A histidine on a loop, one residue from the end of the chain, stands out in this site on a bacterial HPr domain-containing protein. Most of the surrounding surface is helical and rich in glutamate and lysine. The binder is a nanobody, numbered sequentially along its chain. All structures here are computed, so every effect on binding is a prediction rather than a measurement.

Target: MRKPSTKYCAKKTKSFKIVNNSGLHARAAAEFVKVAKKFPADIAVKKGALSVNGKSILAVLMLGAENGDTIEIEATGPKAEEALKHLEELIQAGFHE

Starting nanobody: DVQLVESGGGVVQPGGSLRLSCVASGYINSNFSFGWYRQAPGKEREKVAHIYSDGLPYYADSAKGRFTISRDESKNTVYLQMNSLRPEDTAAYYCRAYSLDLSETYWGQGTLVTVSS

This is the structural model for those sequences.
């Protein structure tokens, strides 16, 4: 029996509070997607019941995350932990705004 | 606990160079990111540069091509090399650290850079 590698299928999840005034809109969303695309892992971004593709600018914008909201990021696959670390640093830097 | 101490500020003529240092002490490891911010008189504090925990840099438009952020983990020190300085670079420069492990932010007290003839 050959099952998918657990390292390859690894799922890492972490929640973050949005700290920049503009929230996850415009330039912040563009910067988020730019960083997310650097990693091979699948990236999902969740707010409440809504889950969107973190590598799609339109999907991220539709999430509607604002200052003070909490989002959950789920990274699955290769380099998922590195992706989460990089996205955490970006978010906590206020999306460099 | 983490403490950040900036140094290397001073007075320099336009076109000159300075290297700022931010020495971090306390519980420091590879799971930190760092940034340089500046605040000119009468202006809001703005980001200048950031270095991710994996060593990748980010630069604000005002810094691109002139400033370089780097980290020497053996000395727990983050640098900002500032070249081709202009009068509009005059500001107090602050070091910021973020701990991935603790989800906490730390600030230094700043170092003053003055660019004038």
């Amino acid at each position: 029996m050959r099952k998918p590698s657990t390292k390859y299928c690894a799922k890492k999840t972490k929640s973050f509070k949005i700290v920049n005034n503009s929230g996850l809109h415009a330039r912040a969303a563009a910067e988020f997607v730019k960083v997310a695309k650097k990693f091979p892992a699948d990236i999902a971004v969740k707010k409440g019941a809504l889950s969107v593709n973190g590598k799609s600018i339109l999907a991220v914008l539709m999430l509607g995350a604002e200052n003070g909201d909490t989002i959950e990021i789920e990274a699955t696959g290769p380099k998922a932990e590195e992706a989460l670390k990089h996205l955490e640093e970006l978010i906590q830097a206020g999306f460099h705004e | 606990d983490v403490q950040l101490v900036e140094s290397g500020g001073g007075v320099v003529q336009p076109g000159g160079s300075l290297r700022l240092s931010c020495v971090a002490s306390g519980y420091i490891n590879s799971n930190f990111s760092f940034g340089w911010y500046r605040q000119a008189p009468g202006k809001e504090r703005e980001k200048v540069a950031h270095i991710y925990s994996d060593g990748l840099p980010y630069y604000a438009d005002s810094a691109k091509g002139r400033f370089t952020i780097s980290r020497d983990e053996s000395k727990n020190t983050v640098y900002l090399q500032m070249n081709s300085l202009r009068p509009e670079d005059t500001a107090a420069y602050y070091c910021r650290a973020y701990s991935l492990d603790l989800s906490e932010t730390y600030w230094g007290q700043g170092t003053l850079v003055t660019v004038s003839s």

The histidine is the target's H96. Each round makes swaps in the nanobody and compares the result with the parent sequence, the best design so far.

## Round 1

The swaps are S53G and D54S in CDR2 and R96Y in CDR3. The old residues hydrogen-bond to the target's E89, H86 and Q92 backbone, respectively. The combination is likely a large setback. No reliable complex emerges, perhaps because several polar contacts are disturbed at once.

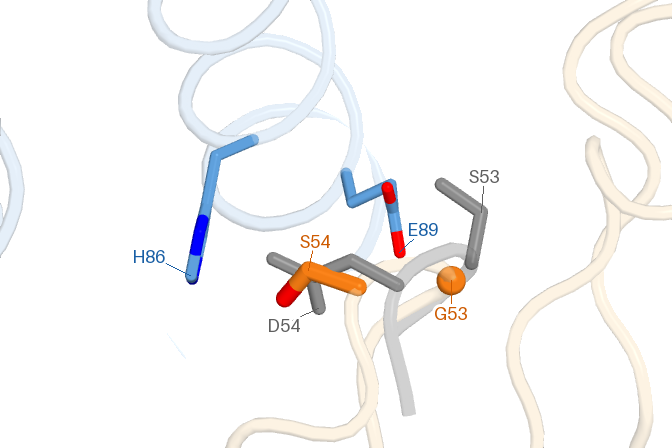
S53G and D54S near the target's H86 and E89, with old side chains gray, new ones orange and target residues blue. Throughout, dashed lines are the polar contacts of just the one model drawn; a bond that most other predictions lack is treated as absent in the text.

## Round 2

L56W and Y58F alter CDR2 residues resting on the target's H86 and H96, while E104A alters a CDR3 residue with no steady contact. Together they are predicted to favor binding, and the variant becomes the parent sequence. W56 reaches the target's V35 and K38 as well as H86, and F58 lies against both E31 and H96. The broad indole probably covers nonpolar surface that leucine cannot reach.

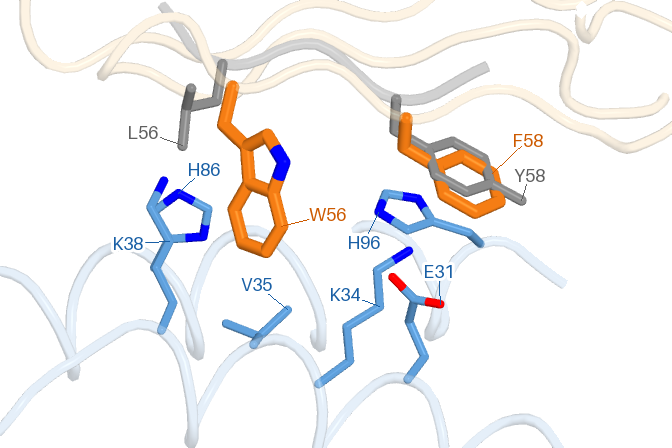
L56W and Y58F among the target's E31, V35, K38, H86 and H96.

## Round 3

W56L and F58Y reverse two of those swaps, replacing residues that touch the target's V35, K38 and H86, and E31 and H96. Predicted affinity is lower than the parent's. Contacts shrink back to H86 and H96. Since A104 is still present, the W56 and F58 pair appears to matter, though their shares cannot be separated.

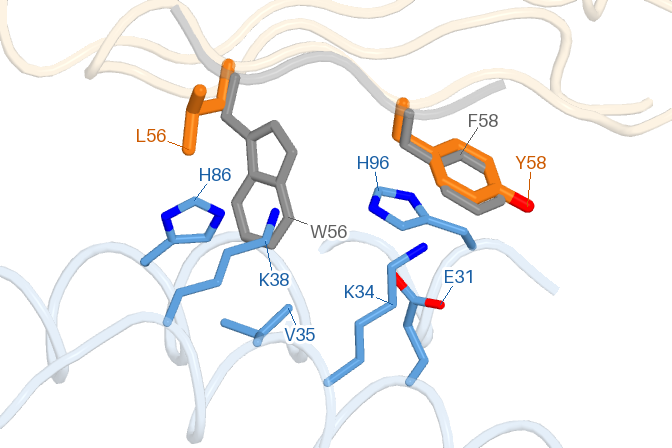
W56L and F58Y among the target's E31, V35, K38, H86 and H96.

## Round 4

N29D changes a CDR1 residue with no steady contact. Y52F changes a CDR2 tyrosine that nestles against the target's H86, E89 and L90 and hydrogen-bonds to H96. So edited, the nanobody is expected to bind much less strongly. The model cannot place it confidently. The missing hydroxyl is one suspect, and added negative charge near an acidic surface is another.

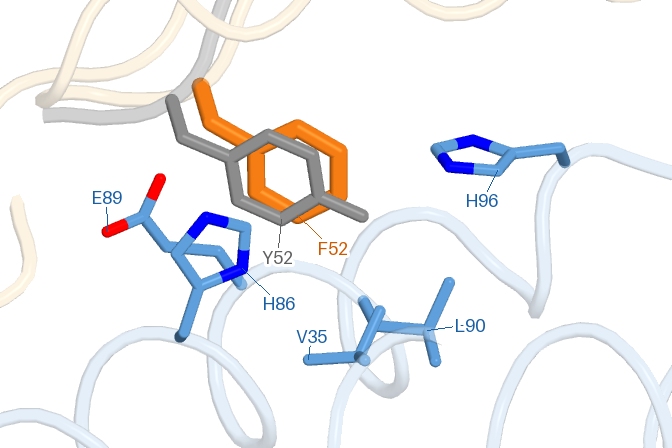
Y52F beside the target's H86, E89, L90 and H96.

## Round 5

N31D and S33G change CDR1 residues that graze the target's K85 and rest on E89. F58I replaces the ring against its E31 and H96. These swaps severely compromise predicted affinity, leaving no dependable pose. Branched isoleucine may substitute poorly for a flat ring, and glycine may loosen CDR1.

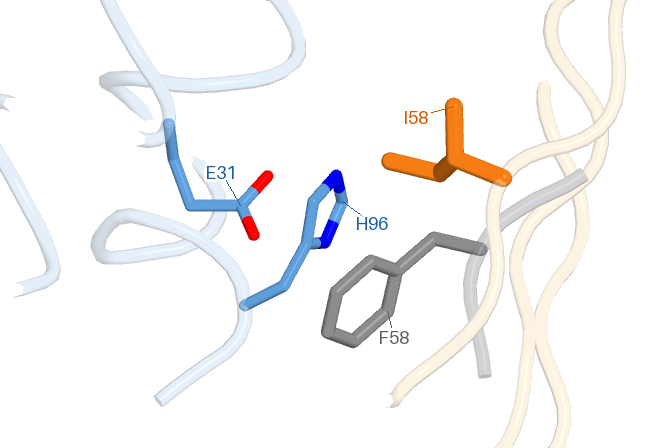
F58I near the target's E31 and H96.

## Round 6

N31E and F32H alter residues that only brush the target's K85 and E89. Y98W replaces a CDR3 tyrosine that hydrogen-bonds to its E88 and leans on E88 and Q92. The complex is predicted to form far less readily, and its geometry is uncertain. Tryptophan may be unable to reproduce the hydroxyl's bond, though the CDR1 swaps could also be responsible.

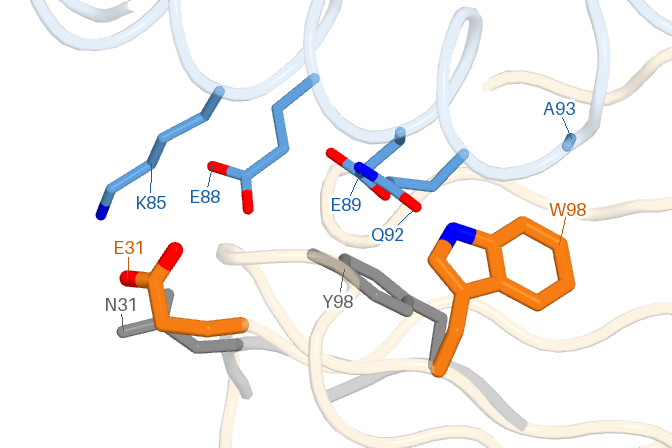
Y98W and N31E, overlaid on the parent's pose, near the target's K85, E88, E89 and Q92.

## Round 7

F58L, Y98S and L100R replace residues that contact the target's E31 and H96, E88 and Q92, and E88 and E89, respectively. The set is likely a major setback. No credible pose is found. Arginine might seem suited to the glutamates, but any attraction apparently fails to offset the loss of two rings and a leucine.

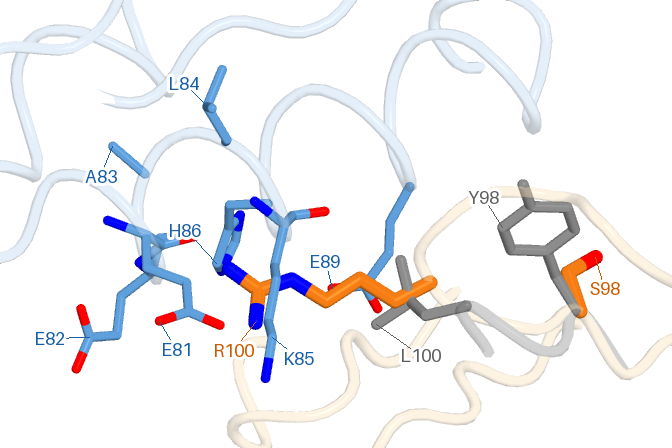
L100R and Y98S, overlaid on the parent's pose, near the target's K85, H86 and E89.

## Round 8

H50S, W56F and F58H all fall in CDR2. The binder's H50 and F58 touch the target's H96, F58 also meets E31, and W56 covers V35, K38 and H86. In the model, the swaps strongly disfavor binding. H58 hydrogen-bonds to H96 and the binder's S103 to the target's K14, but S50 hardly reaches H96 and F56 has no steady partner. The binder's S33 and Y52 also lose their packing on E89 and L90. New hydrogen bonds seem poor compensation for so much lost packing.

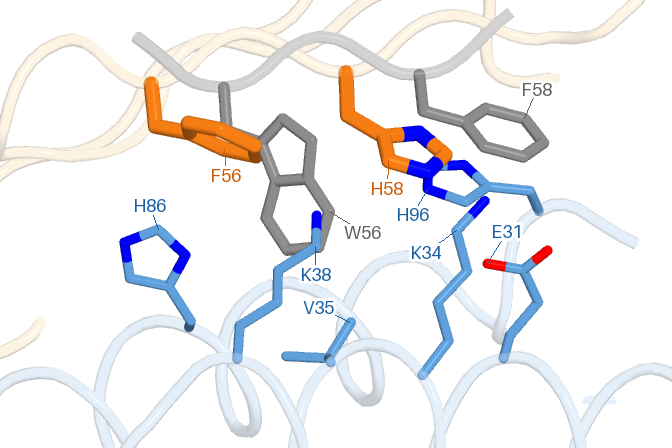
F58H and W56F among the target's E31, V35, K38, H86 and H96.

## Round 9

D54S replaces an aspartate that, in this parent, forms a salt bridge with the target's K38 and a hydrogen bond with H86. R96S replaces the arginine bonded to the target's Q92 backbone. Predicted affinity is higher, and this becomes the parent sequence. S54 keeps only the H86 bond and S96 makes no steady contact, so these contacts do not explain the gain. The result does suggest that D54S was not the main problem in round 1.

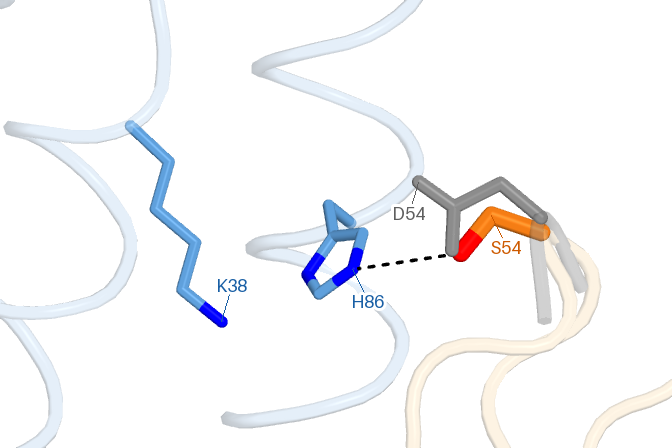
D54S beside the target's K38 and H86.

## Round 10

Y52Q, S54R and F58S alter the tyrosine against the target's H86, E89, L90 and H96, the serine bonded to H86, and the ring on E31 and H96. This nanobody is expected to bind far more weakly. It has no convincing placement, plausibly because two aromatic surfaces vanish while a positive charge arrives near the target's K38.

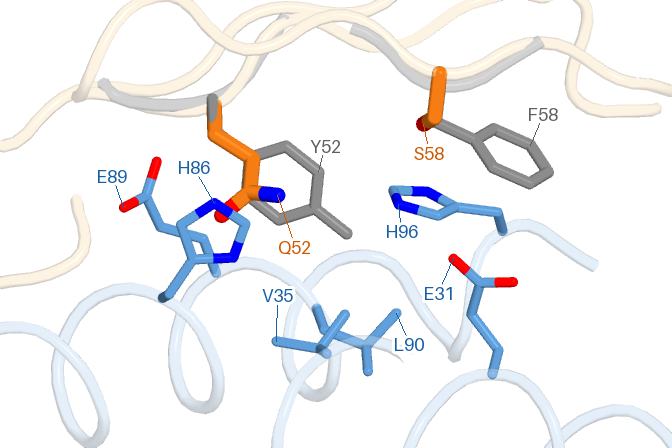
Y52Q and F58S, overlaid on the parent's pose, near the target's E31, H86, E89, L90 and H96.

## Round 11

S53T changes a serine that hydrogen-bonds to the target's E89 through both backbone and side chain. L100A changes a leucine lying across its K85, E88 and E89. Predicted affinity is badly compromised, with no trustworthy pose. Alanine probably leaves those side chains uncovered, and threonine's branch may disturb the local backbone.

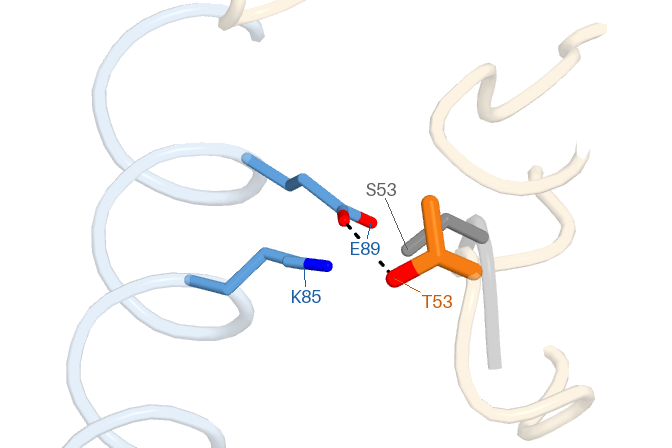
S53T beside the target's K85 and E89.

## Round 12

Y52F and W56F alter the tyrosine bonded to the target's H96 and the tryptophan now resting on its K38, F39 and H86. The modeled complex forms much less readily. F52 still touches H86, E89, L90 and H96 but cannot make the hydrogen bond. F56 merely grazes K38, and the binder's S33 loses a bond to E89. An aromatic ring alone seems insufficient at one or both positions.

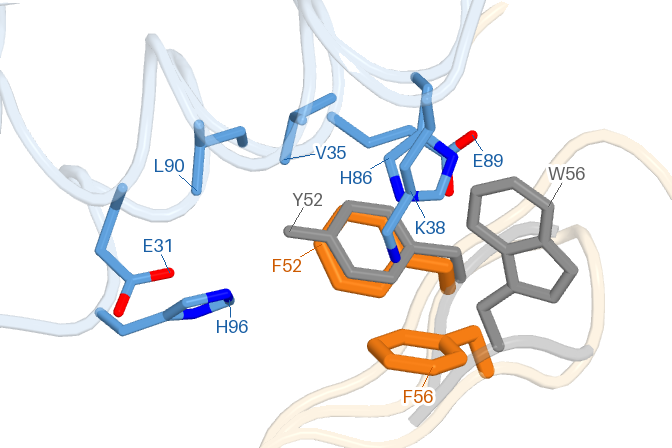
Y52F and W56F among the target's K38, H86, E89, L90 and H96.

## Round 13

W56L, F58T and Y98N replace rings that meet the target's K38, F39 and H86, E31 and H96, and E88 and Q92, respectively. This is likely a severe setback. The pose is unresolved, probably because the smaller side chains strip packing from across the interface.

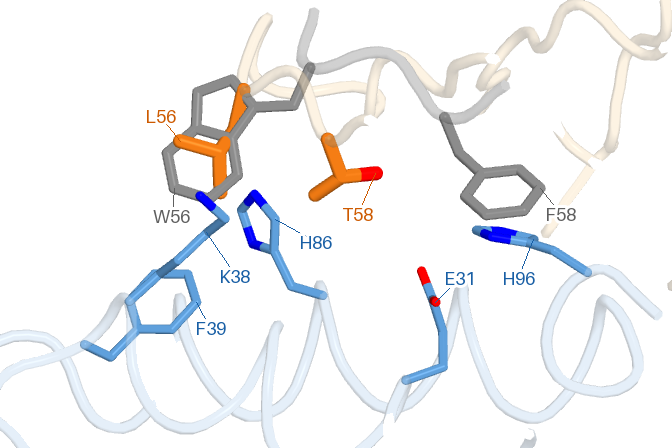
W56L and F58T near the target's E31, K38, F39, H86 and H96.

## Round 14

S33N changes a serine bonded to the target's E89, F58M the ring on its E31 and H96, and S103D a CDR3 serine just touching E88. The swaps are predicted to weigh heavily against binding. No firm pose results. Aspartate may repel E88, and flexible methionine may fit less snugly than phenylalanine.

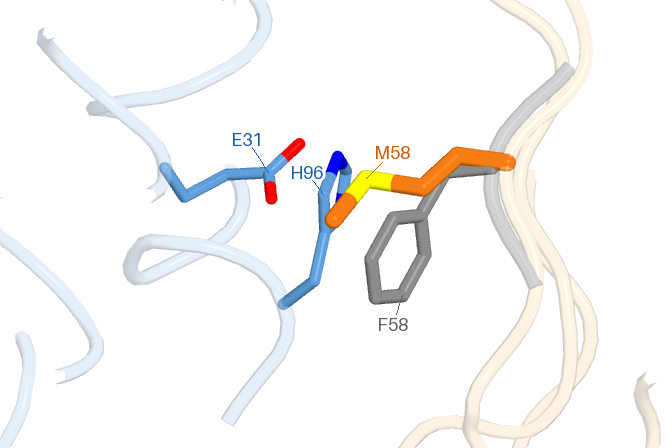
F58M, overlaid on the parent's pose, near the target's E31 and H96.

## Round 15

S53H and S54D replace the serines bonded to the target's E89 and H86. Predicted affinity is higher, and the variant becomes the parent sequence. H53 keeps both bonds to E89, adds one to the target's E82 and lies against K85 and E89. D54 restores the K38 salt bridge while bonding to and resting on H86. Elsewhere, the binder's framework D61 pairs with the target's R27. Histidine probably suits this spot by offering both a flat surface and hydrogen-bond donors, though neither swap is tested alone.

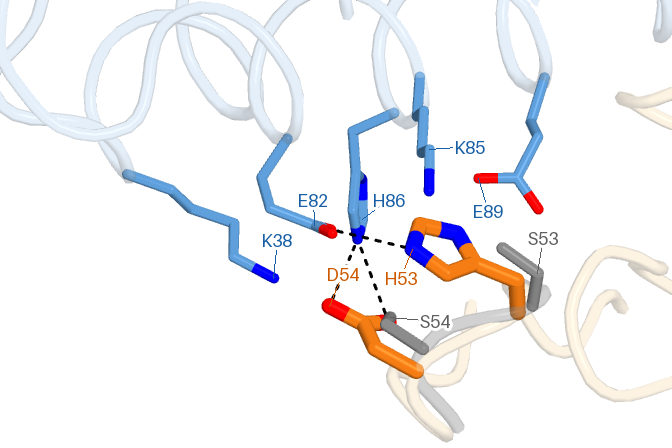
S53H and S54D among the target's K38, E82, K85, H86 and E89.

## Round 16

Y52W and F58L change the two rings that meet the target's H96, with Y52 also against H86, E89 and L90 and F58 against E31. S103N changes a serine skimming its K14 and E88. The nanobody is expected to bind much less tightly, and the model settles on no clear pose. Tryptophan may crowd the space that tyrosine fills, while leucine lacks a flat face.

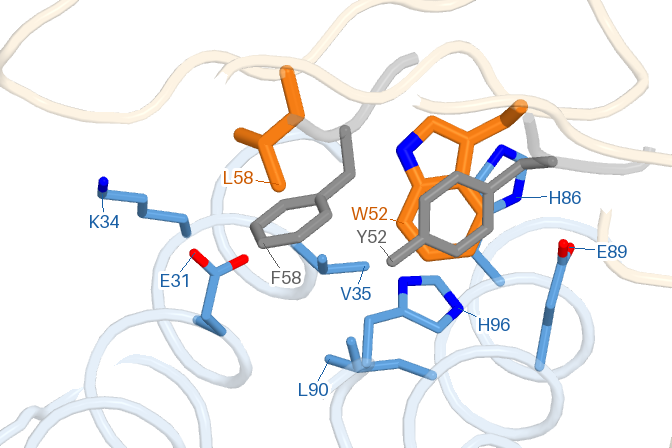
Y52W and F58L near the target's E31, H86, E89, L90 and H96.

## Round 17

Y52K and Y98N replace the tyrosines that hydrogen-bond to the target's H96 and E88 and pack along its helix from H86 to Q92. Predicted affinity is greatly compromised. No reliable complex appears, presumably because neither replacement combines a ring with a far-reaching hydroxyl.

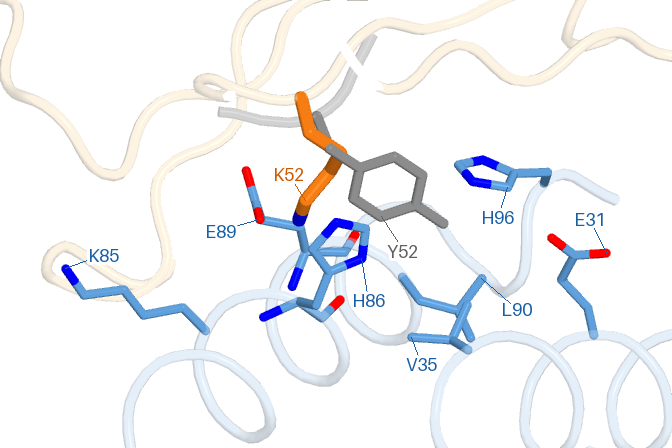
Y52K, overlaid on the parent's pose, near the target's H86, E89, L90 and H96.

## What the target favors

The best design comes from round 15 and carries S53H, L56W, Y58F, R96S and E104A. It is predicted to bind far better than the starting nanobody, with a confidently modeled interface.

Final nanobody: DVQLVESGGGVVQPGGSLRLSCVASGYINSNFSFGWYRQAPGKEREKVAHIYHDGWPFYADSAKGRFTISRDESKNTVYLQMNSLRPEDTAAYYCSAYSLDLSATYWGQGTLVTVSS

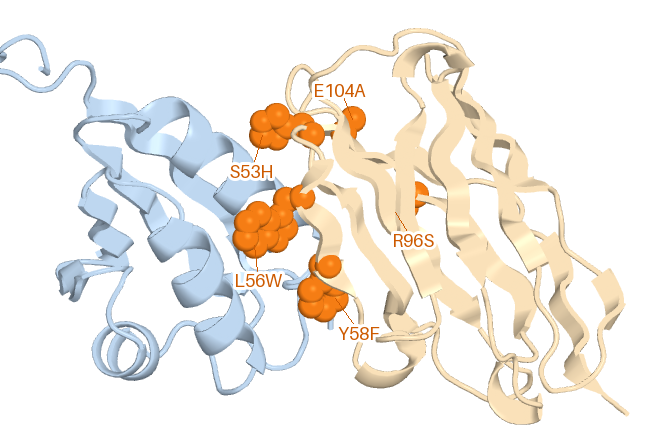
The final complex, with the target pale blue, the binder pale orange and side chains that differ from the start as orange spheres.

The predictions favor an aromatic CDR2 spanning the target's H86 and H96. They point to tyrosine at binder position 52 for packing and a bond to H96, tryptophan at 56 to cover K38 and H86, and phenylalanine at 58 against E31 and H96. The binder's K47 and H50 also flank that histidine.

Along the target's E82 to Q92 stretch, the models favor hydrogen bonding combined with packing. Histidine at binder position 53 and serine at 33 engage E89, tyrosine at 98 holds E88, and leucine at 100 covers the nonpolar stems of K85, E88 and E89. Position 54 accepts aspartate or serine facing H86, and position 96 needs no steady contact.

The predictions discourage replacing Y52 or Y98, shrinking W56, trading away the ring at 58 or giving up L100. Because these swaps always come in combination, the evidence against any single one is weaker than the overall case for keeping broad packing together with well-placed hydrogen bonds.